The target is the repeat-2 region of Stf, the side tail fibre protein of bacteriophage lambda. The site is a largely hydrophobic patch of β-strands, bordered by loops and a short helix, with exposed backbone and a few charged side chains around its rim.

The target sequence: MTTYYVNELSGLYSLPVVKPSATTGVGGRLRRYSGSITLNTQTTADTIVVAQIPAGADFAFGVITSSVSLGTSTVAIGYAGATGAYRAAATFTATDTPTPFGVTAAVKAAPLLTEQQVFITIGVASLPASGTLVVDLYFANV

The starting design, a 64-residue minibinder: SFYDDEELTEEEREALREFYEVFKKMRSENAEDDGEDGELSEEDEELYREGAEAFLEAYRRFKS

Backbone model:
């Protein structure tokens, strides 16, 4: 069982403690939290942390992109207690094709009450041995 | 609209249509929304425009 962190978070869990990096790619009211991970046969027992989202954030949508098909593996995106809060567990076989995701419950939910660590949960089969998976999360917040 | 076909490839236009359908479904939920073609609230329309630009930027980054 291994917890993986996207490249954008590599310094968060070292000493000294550093605030989570936020990736901001849009103007206006949306803030982007982007994470990429090198696929290396991560298993259904592994967790891939994508982002740390502050309290008060209000989910808008996400985008998932992979350089290779993830095959029969399922990928859910969410947080503790609701691992599919942003993306229900589902396969993802498109390659190099940014694909929007989101569930109505996440969009209709009240802003986050507390800071949340958002992570990928893998089901059914291990991820491929190579390739890059990118998850972008867009939140409206103050 | 800023999404006129003259500046978009066919692939990009198709991707933006998919984005619109996903966004609309999520925001107009219960999937009963064909009200005004997108029956998005004014607040959601503003968010859609901003999101569509962000999505297209991401799309071009990976396809370029």
């Amino acid at each position: 069982m291994t917890t993986y962190y996207v490249n954008e978070l590599s310094g968060l869990y070292s000493l000294p403690v550093v605030k989570p990096s936020a990736t901001t790619g849009v103007g206006g009211r949306l803030r982007r939290y982007s994470g990429s991970i090198t696929l290396n046969t991560q298993t259904t027992a592994d967790t891939i942390v994508v982002a740390q989202i502050p309290a008060g954030a209000d989910f808008a949508f996400g985008v998932i992109t992979s350089s290779v098909s993830l095959g029969t593996s399922t990928v859910a995106i969410g947080y503790a207690g609701a691992t599919g809060a942003y993306r229900a567990a589902a396969t993802f076989t498109a390659t190099d094709t940014p694909t929007p995701f989101g569930v109505t419950a996440a969009v209709k939910a009240a802003p986050l009450l507390t800071e949340q660590q958002v992570f990928i949960t893998i089901g059914v089969a291990s991820l491929p041995a190579s390739g890059t998976l990118v998850v972008d999360l867009y939140f409206a917040n103050v | 609209s800023f999404y006129d076909d003259e500046e978009l490839t066919e692939e990009e236009r198709e991707a933006l249509r998919e984005f619109y359908e996903v966004f609309k479904k999520m925001r107009s939920e219960n999937a009963e929304d064909d009200g005004e073609d997108g029956e998005l609230s004014e607040e959601d329309e503003e968010l859609y425009r901003e999101g569509a630009e962000a999505f297209l930027e991401a799309y071009r980054r990976f396809k370029s």

Every statement about binding here is a prediction drawn from a modelled interface, with structures and outcomes alike computed rather than measured.

The binder lays two helices across the site. From the first, Phe19, Val22, Met26 and Arg27 cover target Phe61, Pro100, Gly102 and Val107. The second runs from the target loop carrying Arg29 and Leu30, met by binder Glu46, Leu47 and Glu50, to the area around target Pro98, met by binder Phe55, Tyr59 and Phe62. Each mutant is made from the best design so far, the incumbent, and compared with it.

The first mutant is p.Glu43Gly/p.Glu50Gln/p.Tyr59His/p.Lys63Arg, and the predicted verdict is worse binding. All of these lie in the second helix. In the starting design, Glu43 grazes target Arg29, Glu50 hydrogen-bonds to the backbone of target Gly28 and Arg29, Tyr59 rests on target Pro98, and Lys63 bonds to the backbone of target Asp96. The mutant cannot be placed reliably on the target, so there are no new contacts to read and no single mutation to blame. The starting design stays.

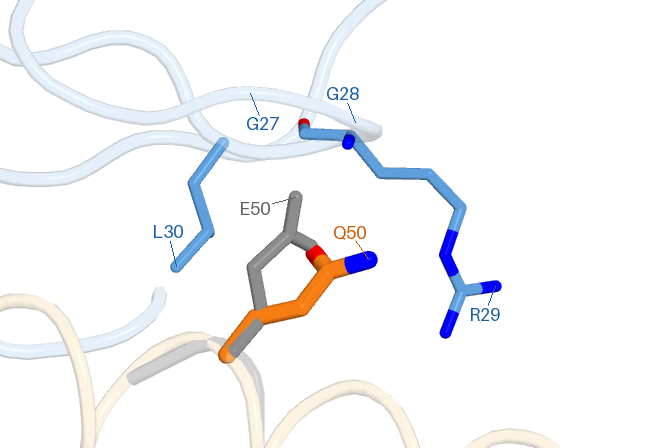
The p.Glu50Gln mutation laid onto the earlier pose beside target Gly28, Arg29 and Leu30, with the old side chain gray, the new one orange and target residues blue. Each close-up shows one of several predicted models, with close polar atoms joined by dashes; the description keeps to bonds found in a majority of the models.

In the p.Phe62Val mutant, predicted recognition of the target is better than in the incumbent. Near the end of the second helix, Phe62 lies against target Thr65, Pro98 and Val134. Valine keeps target Thr65 and Pro98 and exchanges Val134 for Asp96. A compact hydrophobic group may simply fit beside this loop more comfortably than a ring does. This mutant becomes the incumbent.

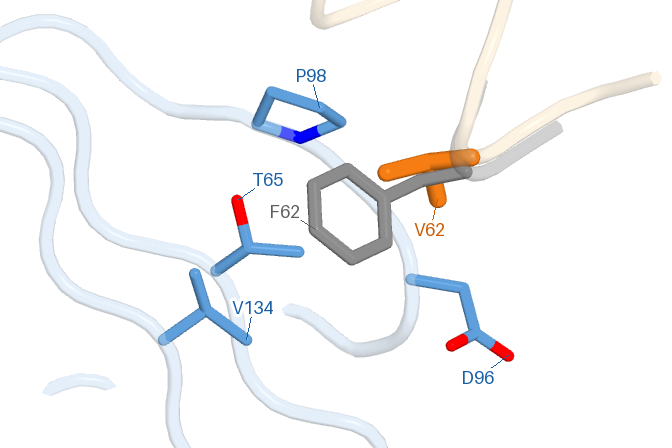
The p.Phe62Val mutation with target Thr65, Asp96, Pro98 and Val134.

The p.Arg27Lys mutation is predicted to impair binding severely. Arg27, at the end of the first helix, leans on target Val107, and with lysine there the model finds no convincing arrangement of the complex. Since the positive charge is retained, I infer that arginine's reach or its flat, hydrogen-bonding guanidinium group matters. Arg27 stays.

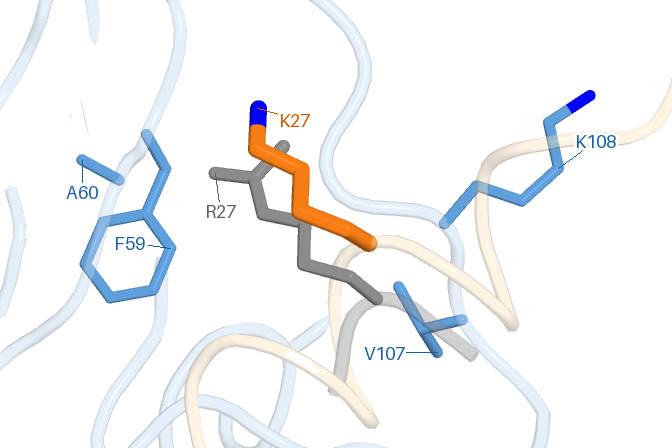
The p.Arg27Lys mutation with target Phe59, Ala60, Val107 and Lys108.

Carrying p.Arg27Glu, the binder is expected to bind the target far less readily. The side chain beside target Val107 is now shorter and opposite in charge, and again no dependable pose emerges. Charge reversal may contribute, but the lysine result suggests that losing arginine's particular shape is damaging enough. The mutant is dropped.

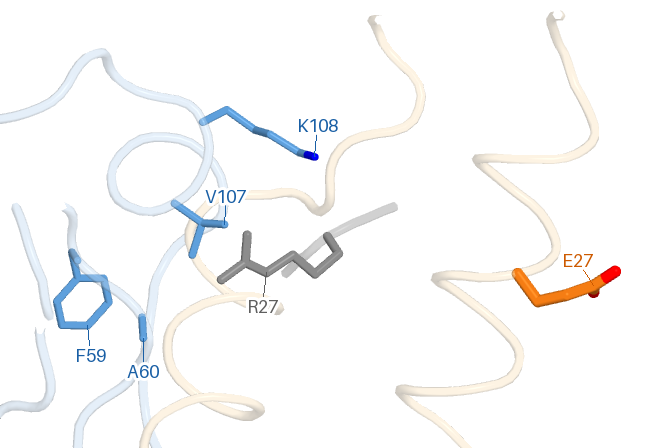
The p.Arg27Glu mutation laid onto the earlier pose, near target Phe59, Ala60, Val107 and Lys108.

Computed against the incumbent, p.Met26Ile comes out about flat for binding. Met26 in the first helix touches target Phe61, Gly102, Val103 and Val107, and isoleucine holds all but Val103. Elsewhere, binder Arg27 gains a hydrogen bond to the backbone of target Phe59, Glu46 a salt bridge to target Arg29, and Lys63 a hydrogen bond to target Thr97. These additions bring no clear advantage, and methionine is kept.

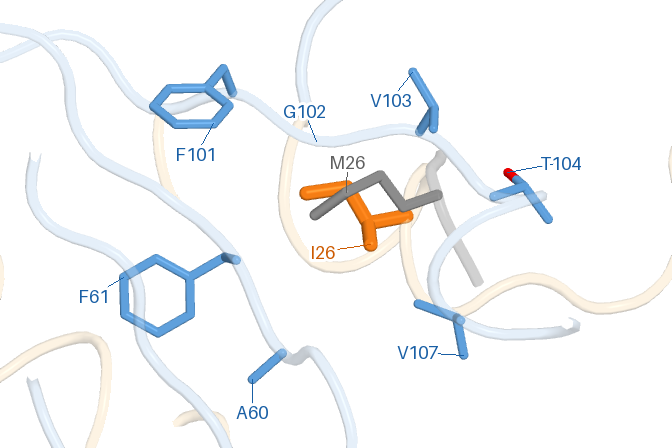
The p.Met26Ile mutation among target Phe61, Gly102, Val103 and Val107.

For p.Glu18Asp/p.Phe19Tyr/p.Val22Ala/p.Phe55Ala, the modelled verdict is much worse binding. The original residues all converge on target Pro100, with Phe19 also reaching target Phe61, Val22 target Phe101, and Phe55 target Val63 and Pro98. The mutant has no trustworthy pose and is discarded. Removing one ring and adding a hydroxyl to another plausibly disrupts the hydrophobic centre, though the effects cannot be separated.

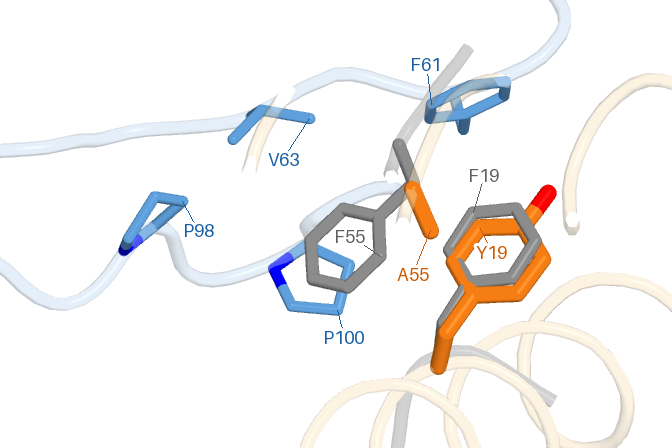
The p.Phe19Tyr/p.Phe55Ala mutations laid onto the earlier pose, with target Phe61, Val63, Pro98 and Pro100.

In the p.Glu50Val/p.Glu57Thr/p.Arg61Glu/p.Lys63Tyr mutant, predicted recognition is far poorer than in the incumbent. Along the second helix, Glu50 and Lys63 hydrogen-bond to the backbone of target Arg29 and Asp96 respectively, Glu57 has no lasting contact, and Arg61 sits near the like charge of target Arg32. Reversing that charge looks attractive, but valine cannot make glutamate's side-chain hydrogen bond, and any benefit may be swamped. Without a reliable pose this remains conjecture, and the incumbent stands.

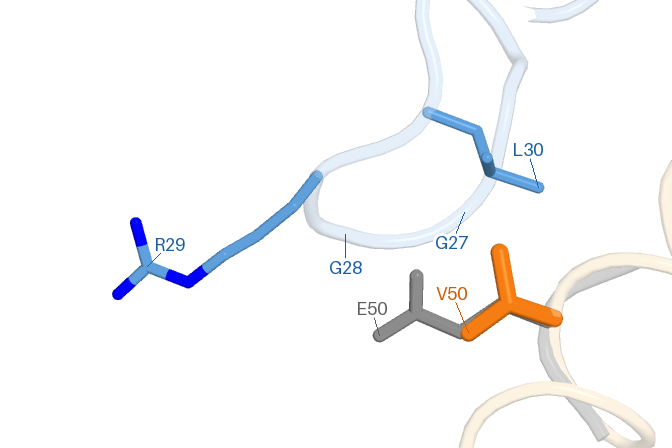
The p.Glu50Val mutation laid onto the earlier pose, beside target Gly27, Gly28, Arg29 and Leu30.

The p.Ala58Ile mutation probably improves binding, according to the model. Ala58 faces the target from the second helix but only brushes target Pro98 and Tyr138. Isoleucine settles against both and also reaches target Val63 and Asp136. The natural reading is that a larger hydrophobic side chain fills space that alanine leaves empty over the strands. Ile58 is carried forward with Val62.

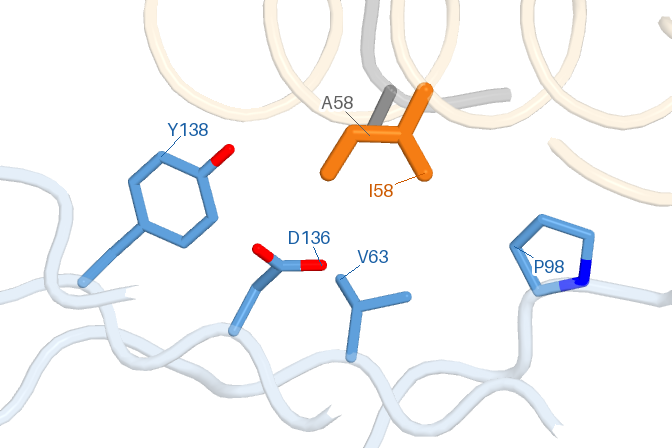
The p.Ala58Ile mutation with target Val63, Pro98, Asp136 and Tyr138.

With p.Glu21Arg/p.Val22Ala/p.Ser28Gly/p.Leu47Ile, the binder is predicted to bind more readily. Position 21 has no stable contact before or after. Ala22 keeps target Pro100 but gives up Phe101, Gly28 in the binder's connecting loop comes just within reach of target Thr104 and Lys108, and Ile47 takes over leucine's place on target Leu30. Meanwhile binder Met26 gains target Pro100 and Phe101 while losing Val103, and binder Glu18 leaves target Pro100. Perhaps the smaller residue at 22 makes room for methionine, but no mutation can be credited alone. All four pass into the incumbent.

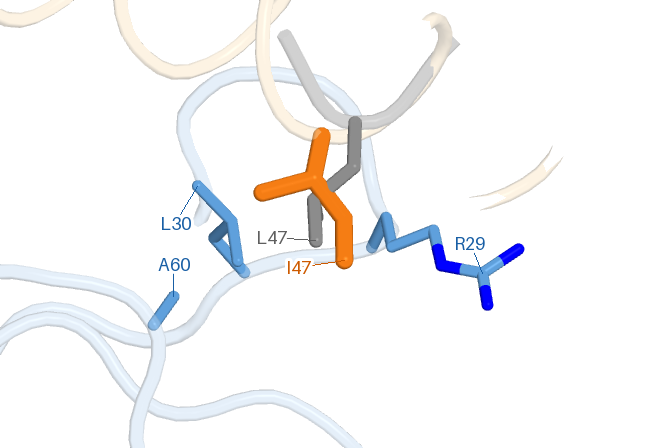
The p.Leu47Ile mutation with target Arg29, Leu30 and Ala60.

Set against this incumbent, p.Phe19Leu/p.Glu43Ile/p.Glu46Asp/p.Arg61Met is computed to be strongly negative for binding. Leu19 still meets target Pro100 but loses phenylalanine's contact with target Phe61, and binder Arg27 loses the hydrogen bond it now makes to the backbone of target Ala60. Positions 43 and 46 have no persistent contact in either design, while Met61 removes the like-charge pairing with target Arg32. I suspect the lost aromatic contact, although it is not tested alone. None of these mutations is kept.

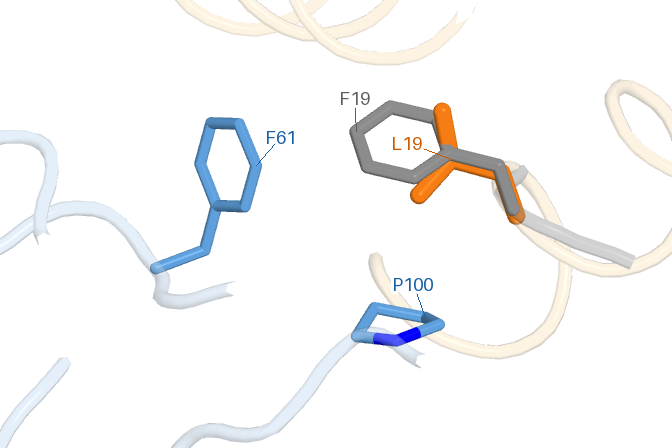
The p.Phe19Leu mutation with target Phe61 and Pro100.

The predicted verdict on p.Thr9Ser/p.Asp37Pro/p.Glu43Asp/p.Phe55Tyr is that binding holds roughly steady. Binder loop positions 9 and 37 do not engage the target in either form. Asp43 acquires a salt bridge to target Arg29, and Tyr55 preserves the ring's packing against target Val63, Pro98 and Pro100 while hydrogen-bonding to the Pro98 backbone. Such polar gains may only repay the cost of displacing water. The incumbent remains.

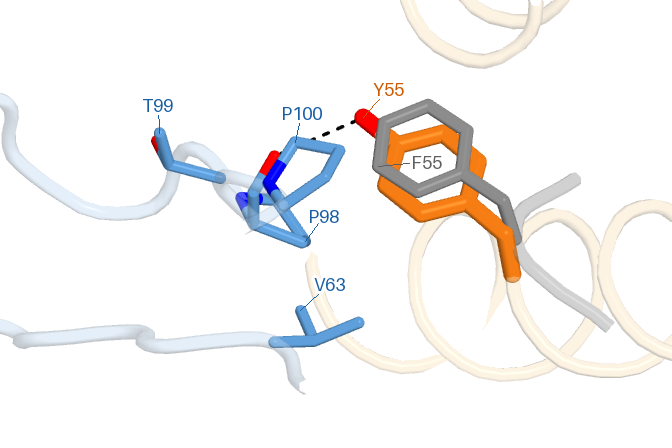
The p.Phe55Tyr mutation with target Val63, Pro98, Thr99 and Pro100.

In the p.Tyr20Ala mutant, modelled recognition is about equal to the incumbent's. Although it follows Phe19 in the first helix, neither tyrosine nor alanine here holds a contact with the target, which probably explains why so large a side chain can go unmissed. Tyr20 is retained.

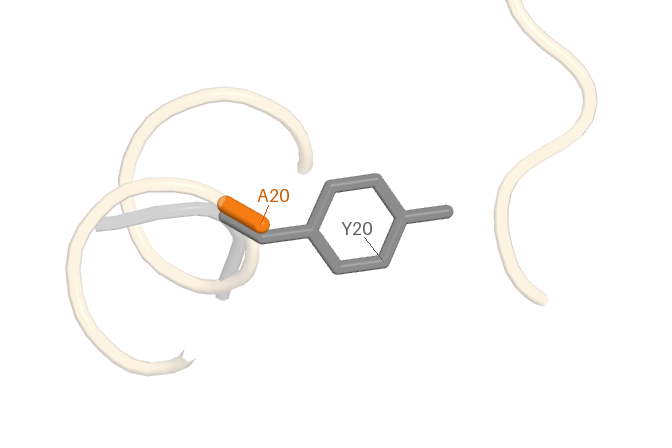
The p.Tyr20Ala mutation, with no target residue near enough to draw.

The combination p.Ala22Trp/p.Glu46Pro/p.Ile47Tyr/p.Phe55Leu is expected to impair binding greatly. It puts bulky rings where Ala22 meets target Pro100 and Ile47 meets target Leu30, and removes the ring lying over target Val63, Pro98 and Pro100. Glu46 has no regular partner on the target, but proline there could distort the second helix. Any of these might be responsible, and the model cannot position the mutant with confidence. It is set aside.

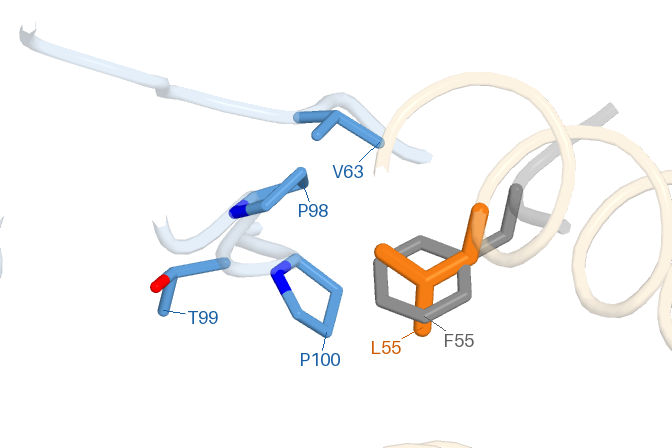
The p.Phe55Leu mutation with target Val63, Pro98, Thr99 and Pro100.

Given p.Phe55Tyr alone, the binder is predicted to bind much as before. Tyrosine again covers target Val63, Pro98 and Pro100 and adds the hydrogen bond to the Pro98 backbone. With the mutation isolated, the hydroxyl appears tolerated but unprofitable, suggesting that the shared ring does the work. Phe55 stays.

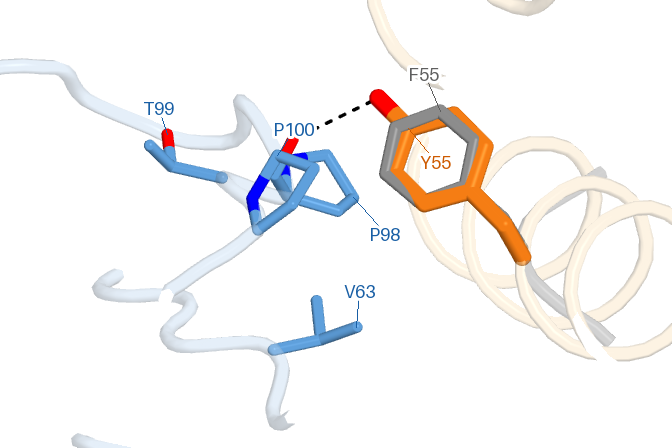
The lone p.Phe55Tyr mutation beside target Val63, Pro98, Thr99 and Pro100.

Computed against the incumbent, p.Met26Ile/p.Asp33Glu/p.Gly38Ala/p.Gly51Ala is negative for binding. Ile26 keeps target Pro100, Phe101 and Gly102 but loses target Phe61 and a backbone hydrogen bond to target Thr104. Binder loop positions 33 and 38 remain unengaged. In the second helix, Gly51 only skims target Leu30 and Phe61, whereas Ala51 presses on that phenylalanine, and binder Phe55 loses target Val63 and Pro100. The added methyl may prop the helix away from the surface. However, isoleucine's earlier neutral result comes from a different background, so it cannot be cleared. The mutant is dropped.

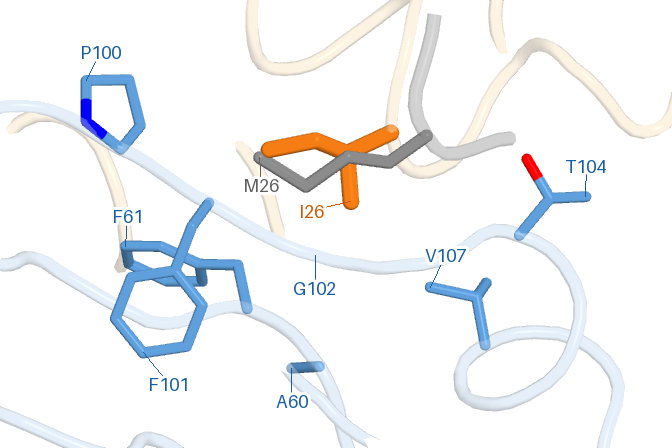
The p.Met26Ile mutation among target Phe61, Pro100, Phe101, Gly102 and Thr104.

For p.Arg27Gly, the predicted verdict is sharply worsened binding. In the incumbent, Arg27 hydrogen-bonds to the backbone of target Ala60, lies against target Val107 and makes a backbone hydrogen bond to target Lys108. Glycine maintains none of this, the binder shifts, and its Met26 comes off target Phe61, Pro100 and Phe101. Taken with the lysine and glutamate results, this suggests that arginine anchors the end of the helix and so supports its neighbour's packing. Arg27 is kept.

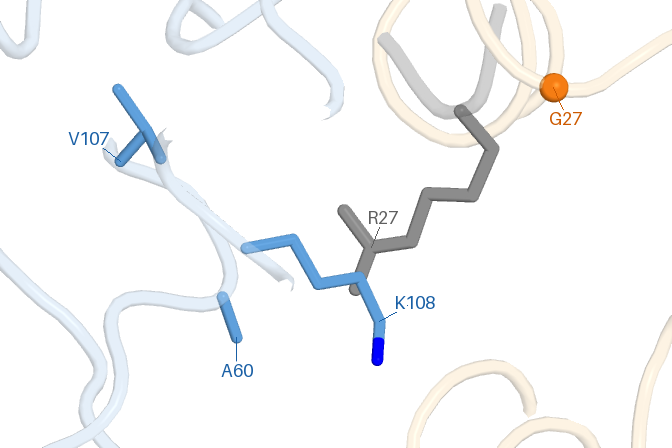
The p.Arg27Gly mutation with target Ala60, Val107 and Lys108.

In the p.Lys25Glu mutant, computed recognition roughly matches the incumbent's. This first-helix residue hydrogen-bonds to target Thr104 through the backbone, and the bond survives the charge reversal, presumably because it needs no particular side chain. Binder Glu43 also comes near the like charge of target Asp58, with no evident net cost. The incumbent is unchanged.

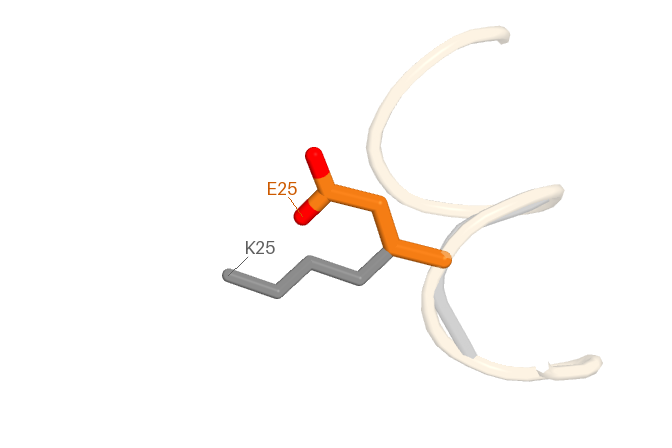
The p.Lys25Glu mutation, with no target residue close enough to be shown.

The p.Glu7Ser mutation probably makes little difference to binding, as modelled. The position lies in the binder's N-terminal loop, where neither glutamate nor serine has a sustained contact with the target, so there is seemingly little to gain or lose. Glu7 stays.

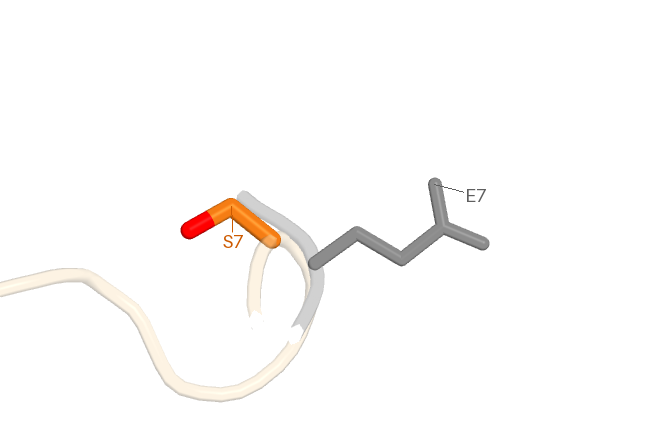
The p.Glu7Ser mutation, with no target residue within drawing distance.

The best design overall is therefore p.Glu21Arg/p.Val22Ala/p.Ser28Gly/p.Leu47Ile/p.Ala58Ile/p.Phe62Val. It is predicted to bind far better than the starting design, and its interface is modelled with confidence.

Its sequence: SFYDDEELTEEEREALREFYRAFKKMRGENAEDDGEDGELSEEDEEIYREGAEAFLEIYRRVKS

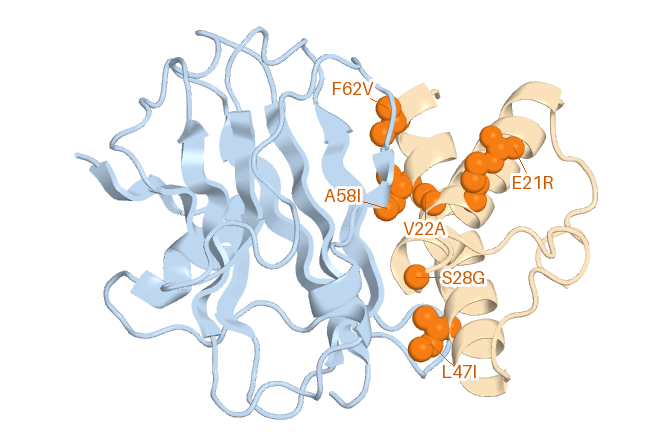
The whole final complex, with the target pale blue, the binder pale orange and the side chains that differ from the start as orange spheres.

What the predictions favor against this target is a closely fitted hydrophobic face over target Phe61, Val63, Pro98 and Pro100. On the binder, that means phenylalanine at 19 and phenylalanine or tyrosine at 55, although the case for needing these rings rests on combined mutants. Methionine suits 26, where isoleucine is at best neutral. Size has to be judged locally: isoleucine is preferred to alanine at 58, reaching across to target Asp136 and Tyr138, while valine is preferred to phenylalanine at 62. Binder Arg21, Ala22, Gly28 and Ile47 are supported only as a group.

At the rim, the clearest preference is for arginine at binder position 27, against target Ala60 and Val107, where lysine, glutamate and glycine each carry a large predicted cost. Binder Glu50 and Lys63, which hydrogen-bond to the backbone of the target's loops, also seem worth preserving. More tentatively, the predictions argue against bulky rings at binder positions 22 and 47, proline within the second helix, and enlarging Gly51. They offer little reward for extra salt bridges or hydrogen bonds, or for changing side chains that do not engage the target.